User: Which surface does this antibody Fv cover on its target, a DUF7736 domain-containing protein?

Target: MTKLNQQQCIILTGFTGILHGEFEWFHTDLETRLGREVQTSELGYPEFMEQCKALYEEDFNALMPD

Starting Fv: VH: EVQLQESGPGLVQPSQSLSITCTVSGFSLTRFGVHWVRQSPGKGLEWLGVISANGIPNYNAAFISRLSISKDNSKSQVFFKMNSLQTNDTAIYFCVRIEYGEGRFDYWGQGTLVTVSA VL: DVLMTQTPLSLPVSLGDQASISCRSSQTLLNDFGDSSLEWYLQKPGQSPKLLIYKASNRASGVPDRFSGSGSGTDFTLKISRVEAADLGVYYCFQSLYRPMTFGGGTKLEIK

Backbone model:
């Protein structure tokens, strides 16, 4: 059985909004993609989580079967 | 190896537009925001703006009326355009990749000097 | 905009001395995670700025342990315990919490 690696967990968390792996992995990656700090208060807003989905969509699609 | 390199015009006349291309290697623009910073004798270091991994720019409000940042992910290029240059826009312009979190690294280009002179 | 005030503007030292540079922000830099979003950079002549310290007190990779950052909220200090020739240049503090992100005016570390 092959476990997801850290990058796959980050991509799944960002696209689905469901935590996979460590929150710190996702949080760090999200800040790097956005080019700013992301505060805890932002993570509670559905509109913001939709922006996260867009940030990860291309990488998520690349994980999917042909 | 991560690298960023700016390419600009060098000399620009007042009121003209500045265009700089940042070419990156060693990483994908789909996973990293890219920042722009300039350094001038009069104002030191100034953060100008960023383009996020999904292509959404954010600008320093002082520049928003004349600054545009865009990119082409397939070419690994970020484009910086600033209109209506004046002599006090003379500066070294840098593109920067900032990583966040533990073990943080920043990657700066070498910078490109832009001189605004009549 | 958050004003970042560095003191002194120039800091002459002898090699082997301790150096101390102050940075003060006009607004608190404490974020929701309890970290202060304050960075220190060194720019040597003819080079791009290089990150030394992030989140006020964490050394970036490859930065010697003679560099230490301290402070929280609005008052921050960078200390160099034993100045070497390679440490000479201009030091900048930088806040990354508020947009626009802003730099201090710089402190030139130079030989007496």
């Amino acid at each position: 059985m092959t476990k997801l690696n850290q990058q796959q967990c980050i991509i799944l968390t960002g696209f689905t909004g469901i935590l996979h792996g460590e929150f710190e992995w996702f949080h760090t990656d999200l800040e790097t993609r956005l080019g700013r700090e992301v505060q805890t208060s932002e993570l509670g807003y559905p509109e913001f989580m939709e922006q996260c989905k867009a940030l990860y969509e291309e990488d998520f699609n690349a994980l999917m079967p042909d | 190896e991560v690298q960023l390199q700016e390419s600009g015009p060098g000399l620009v006349q007042p009121s003209q537009s500045l265009s700089i291309t940042c070419t990156v290697s060693g990483f994908s623009l789909t996973r990293f925001g890219v920042h722009w910073v300039r350094q001038s004798p009069g104002k030191g270091l100034e953060w100008l703006g960023v383009i996020s991994a999904n292509g959404i720019p954010n600008y320093n409000a002082a520049f928003i009326s004349r600054l545009s940042i865009s990119k082409d992910n397939s070419k690994s290029q970020v484009f910086f355009k600033m209109n209506s240059l004046q002599t006090n826009d003379t500066a070294i312009y840098f593109c920067v990749r900032i990583e966040y979190g533990e073990g943080r690294f920043d990657y700066w280009g070498q910078g490109t000097l832009v001189t605004v002179s009549a | 905009d958050v004003l970042m005030t560095q003191t002194p503007l120039s800091l002459p030292v002898s090699l082997g001395d301790q150096a101390s540079i102050s940075c003060r922000s006009s607004q608190t830099l404490l974020n929701d995670f309890g970290d202060s979003s304050l960075e220190w950079y060194l720019q040597k002549p003819g080079q791009s700025p290089k990150l030394l310290i992030y989140k006020a007190s964490n050394r970036a990779s490859g930065v010697p342990d003679r560099f230490s950052g301290s402070g929280s909220g609005t008052d921050f200090t960078l200390k160099i315990s034993r100045v070497e020739a390679a440490d000479l240049g201009v030091y900048y503090c930088f806040q990354s919490l508020y947009r626009p992100m802003t730099f201090g005016g710089g402190t030139k570390l130079e030989i007496k």

Expert: It covers a helix ending at target L34, the following loop from G35 to Q39, and parts of nearby helices. Numbering is sequential along each chain. All structures and outcomes here are model predictions, untested by experiment.

User: What does heavy-chain N54D do?

Expert: It ranks higher than the start and becomes the current lead. This CDR-H2 residue still rests against target L55 and adds a hydrogen bond to target Q51, whose amide suits a carboxylate partner. That may outweigh a lost bond between light-chain D32 and target T40.

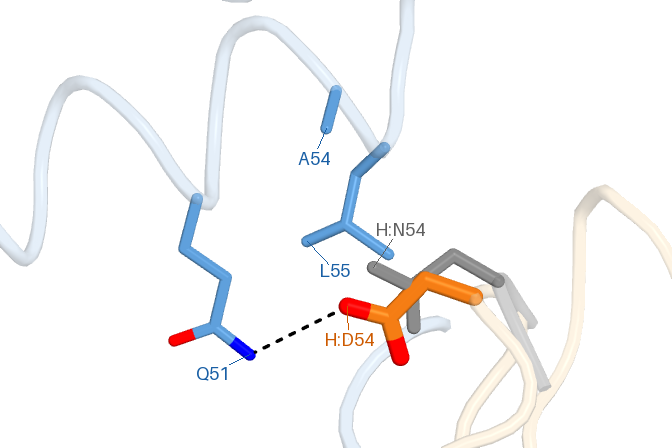
Heavy-chain N54D near target Q51, A54 and L55, with the old side chain gray, the new one orange and target residues blue. Here and below, any dashes link polar atoms that lie close in one sampled model; the text goes by what most predictions agree on, which may be fewer bonds.

User: And heavy-chain Y100R, in CDR-H3?

Expert: It scores far below the current lead, with no reliable binding pose. The tyrosine lies across target E31, T32, G35 and R36 and hydrogen-bonds to the backbone of R36. Arginine probably cannot replace that broad ring, and could repel target R36.

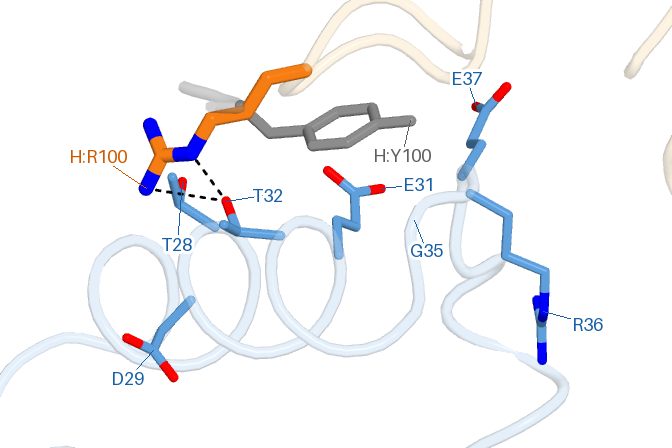
Heavy-chain Y100R near target E31, T32, G35 and R36.

User: How does heavy-chain A53L fare?

Expert: It is expected to hurt badly, and the candidate cannot be placed with confidence. The CDR-H2 alanine nestles against target R33, their backbones hydrogen-bonded. So close an approach likely leaves no room for leucine.

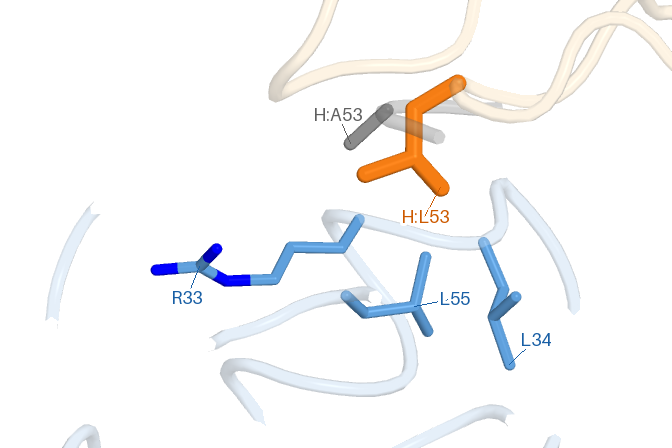
Heavy-chain A53L beside target R33, L34 and L55.

User: What about heavy-chain R31F/Y100K with light-chain D32N?

Expert: That candidate ranks far lower and lacks a trustworthy pose. It removes the tyrosine ring, the salt bridge from heavy-chain R31 to target D59, and the charge of light-chain D32 beside target Q39. Losing the ring is a plausible cause, but nothing isolates it here.

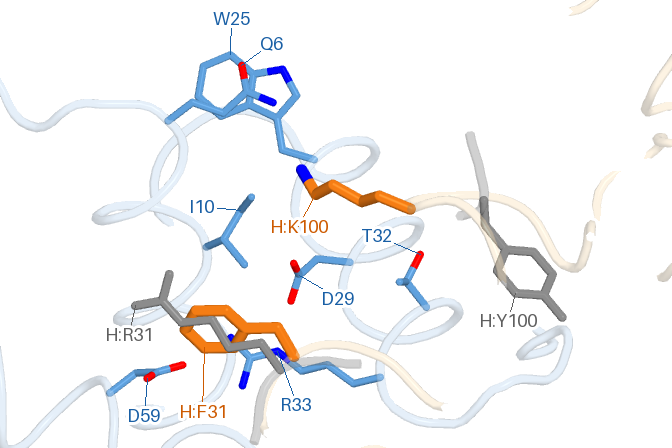
Heavy-chain Y100K and R31F laid onto the earlier design's pose, with target T32, R33 and D59.

User: Heavy-chain G33Q with light-chain S96D?

Expert: The pair is predicted to be strongly deleterious, leaving the pose uncertain. The CDR-H1 glycine bonds backbone to backbone with target T32 and R33, where a side chain could intrude. The aspartate also puts a negative charge near target E37, so either substitution could be responsible.

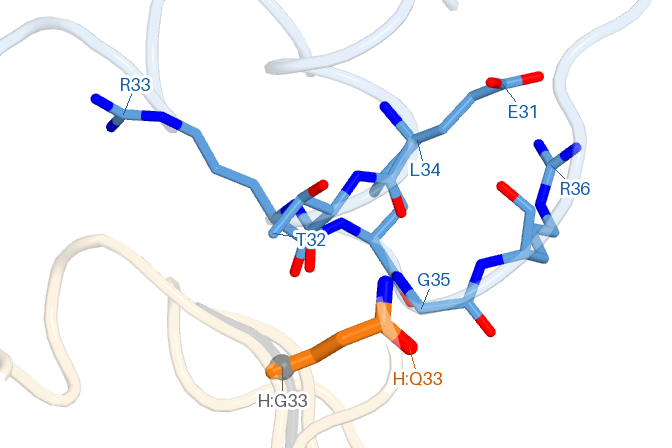
Heavy-chain G33Q laid onto the earlier design's pose, with target T32, R33 and L34.

User: And heavy-chain G33L with light-chain S37K?

Expert: This also scores far below the current lead, without a dependable pose. Both a polar and a nonpolar replacement for the glycine fare poorly, suggesting a lack of space. However, neither comes alone, and this candidate also removes the serine that hydrogen-bonds to target E37.

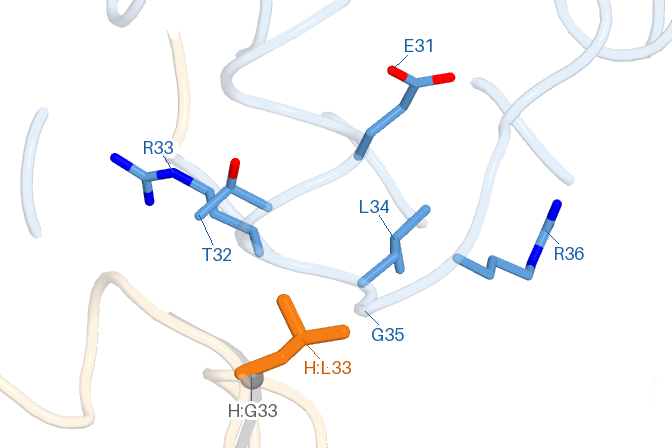
Heavy-chain G33L laid onto the earlier design's pose, with target T32, R33 and L34.

User: What happens with light-chain F33L, in CDR-L1?

Expert: It is predicted to be neutral, so the current lead stays. Phenylalanine touches target F23, H27 and T40, while the smaller leucine keeps only T40. New hydrogen bonds, including those from light-chain D32 to target T40 and S41, may compensate.

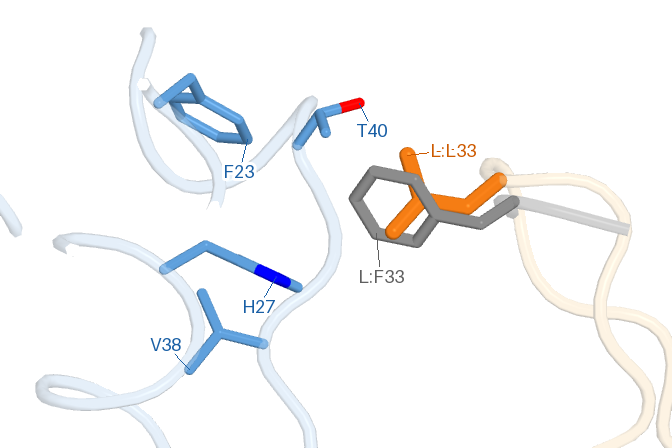
Light-chain F33L near target F23, H27 and T40.

User: How about heavy-chain R31E/A53I/G101H?

Expert: The modelled interaction gets much weaker, and no credible pose emerges. Isoleucine may crowd target R33, as leucine seems to. Glutamate also replaces the salt bridge to target D59 with possible repulsion, and histidine adds bulk near target T28. Their effects cannot be separated.

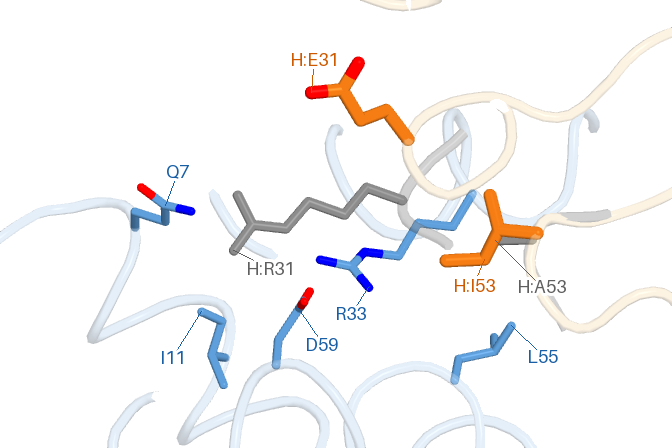
Heavy-chain R31E and A53I near target R33, L55 and D59.

User: Heavy-chain R31K with light-chain R99Q?

Expert: Together they score above the current lead and replace it. Lysine remains near the positive target R33 and loses the salt bridge to target D59. Glutamine, in CDR-L3, only grazes target R36 but removes a like-charge pairing there. Heavy-chain H35 gains a hydrogen bond to the backbone of target G35. Reduced repulsion may explain the gain, though neither substitution is assessed alone.

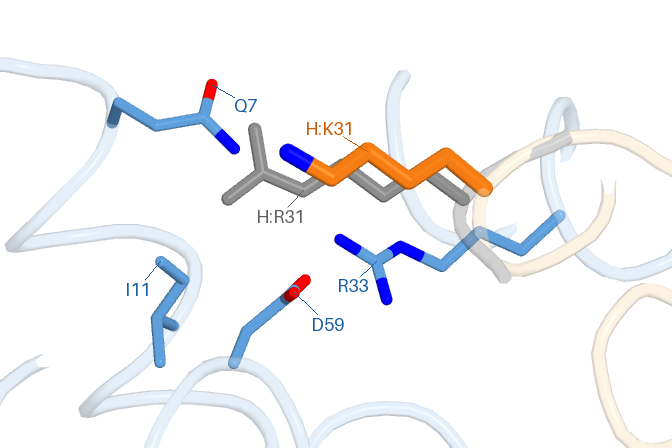
Heavy-chain R31K near target R33 and D59.

User: What does heavy-chain T30S/I98T/E102P do?

Expert: It ranks about level and is not carried forward. Serine gains a hydrogen bond to target E58, threonine remains marginal at target T32, and proline meets target E31, R36 and E37, where glutamate has no lasting contact. Heavy-chain Y100, however, loses its contact with target E31 and its backbone bond to target T32, so gains and losses may cancel.

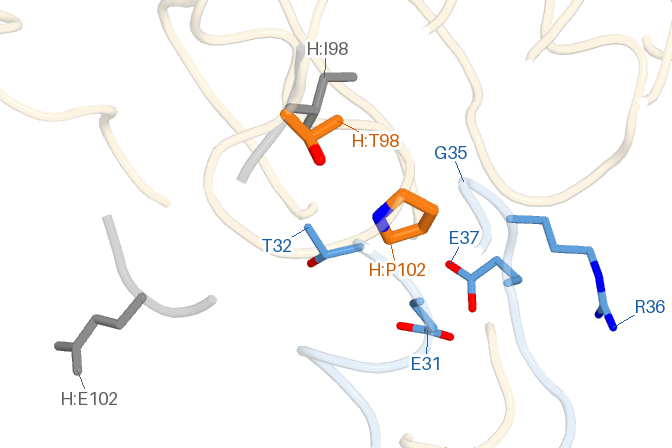
Heavy-chain E102P and I98T near target E31, T32, R36 and E37, with the old binder laid onto the new pose.

User: And heavy-chain S52T/E102P with light-chain S96G?

Expert: The modelled interaction gets stronger, making this the current lead. Threonine keeps serine's contact with target L34, proline brushes target E24 and T28, and glycine, like serine, hardly reaches target E37. These contacts explain little. An extra methyl beside the leucine could contribute, as could removing an acid near target E24.

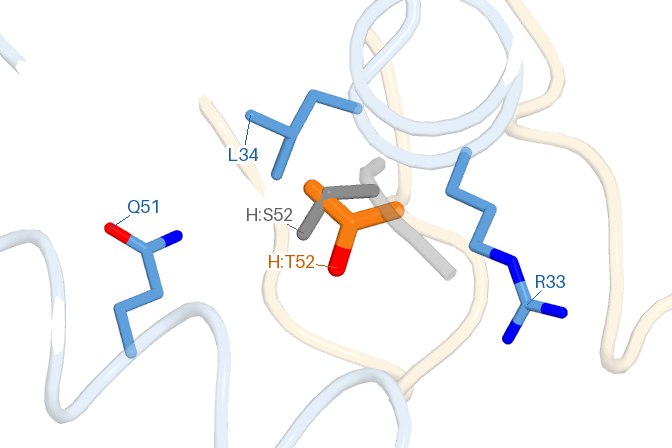
Heavy-chain S52T beside target R33, L34 and Q51.

User: What about heavy-chain D54N/F105K with light-chain F33M?

Expert: This combination ranks higher and takes over as the current lead. The restored asparagine touches target L55, as aspartate does, and neither residue at heavy-chain 105 makes sustained target contact. Flexible methionine keeps target H27 and T40 but gives up F23 and Q39. Heavy-chain Y100 now reaches target E37 and light-chain D32 engages target T40, while light-chain N31 loses its bond to target E37. The gain may reflect this resettling, with no single substitution clearly responsible.

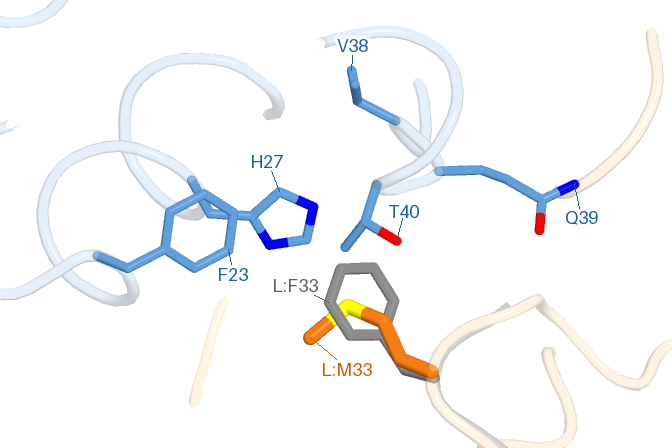
Light-chain F33M near target F23, H27, Q39 and T40.

User: How does heavy-chain Y100T compare?

Expert: It scores below the current lead. Threonine touches target E31 and hydrogen-bonds to target T32 and the backbone of T28, but loses G35, R36 and E37. It appears too short to span both helix and loop.

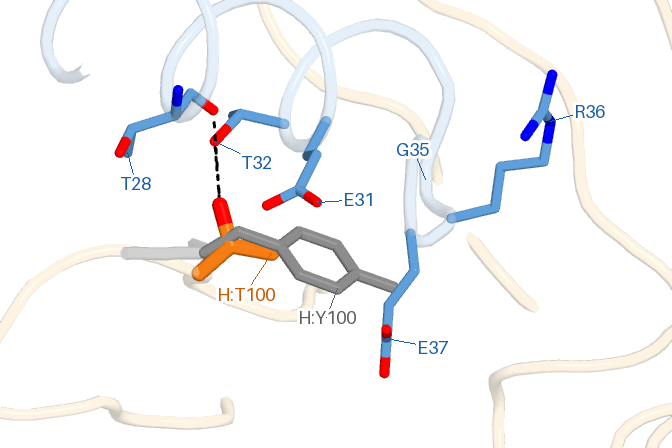
Heavy-chain Y100T near target T28, E31, T32 and R36.

User: Heavy-chain I98F/Y100M with light-chain L97T?

Expert: This candidate is expected to hurt considerably. Methionine covers target E31, T32, G35 and R36 but makes none of tyrosine's hydrogen bonds. Phenylalanine loses isoleucine's faint contact with target T32, and threonine trades leucine's packing against target E37 and Q39 for a hydrogen bond to E37. Coverage alone may be insufficient at heavy-chain 100, though the other substitutions could share the blame.

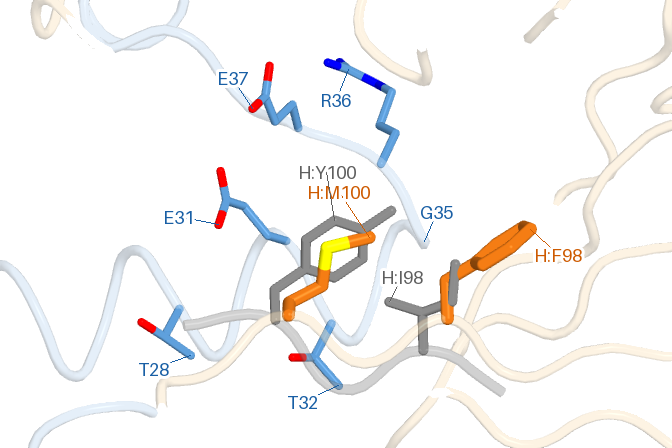
Heavy-chain Y100M and I98F near target E31, T32, G35 and R36.

User: And heavy-chain Y100K/G101A/P102G?

Expert: It ranks lower than the current lead. Lysine forms a salt bridge with target E31 but gives up tyrosine's other contacts. Alanine only skims target T28, as before, and glycine loses proline's contact with target E24. The new charge pair apparently cannot offset the combined losses.

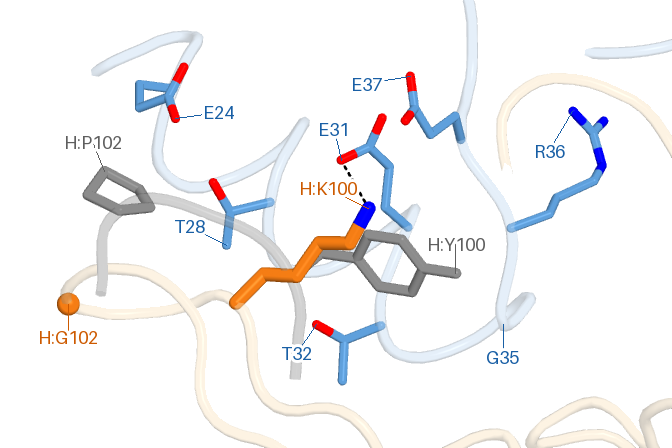
Heavy-chain Y100K and P102G near target E24, E31 and R36.

User: Which design comes out best, and what does this target want from a binder?

Expert: The best carries heavy-chain R31K/S52T/E102P/F105K and light-chain F33M/S96G/R99Q, with heavy-chain 54 back at asparagine. It ranks far higher than the start, and its predicted interface is confident.

Final Fv: VH: EVQLQESGPGLVQPSQSLSITCTVSGFSLTKFGVHWVRQSPGKGLEWLGVITANGIPNYNAAFISRLSISKDNSKSQVFFKMNSLQTNDTAIYFCVRIEYGPGRKDYWGQGTLVTVSA VL: DVLMTQTPLSLPVSLGDQASISCRSSQTLLNDMGDSSLEWYLQKPGQSPKLLIYKASNRASGVPDRFSGSGSGTDFTLKISRVEAADLGVYYCFQGLYQPMTFGGGTKLEIK

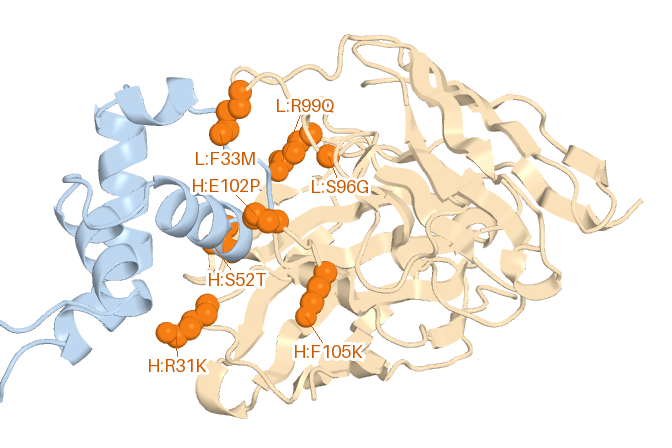
The final complex, with the target pale blue, the binder pale orange and side chains that differ from the start as orange spheres.

The predictions favor a close backbone fit against target T32 and R33, with alanine at heavy-chain 53 and probably glycine at heavy-chain 33. They favor tyrosine at heavy-chain 100, whose ring and hydroxyl span the helix end and loop. Heavy-chain T52 against target L34 and N54 against target L55 extend this patch.

On the light chain, the favored design has polar D32 bonding to target Q39, T40 and S41, and S37 bonding to target E37. Light-chain 33 accommodates several hydrophobic side chains and need not be aromatic.

The predictions argue against bulk at heavy-chain 53 or 33 and against trading the tyrosine for a short, flexible or charged residue. More tentatively, they favor avoiding like charges, with neutral residues at light-chain 99 near target R36 and heavy-chain 102 near target E24.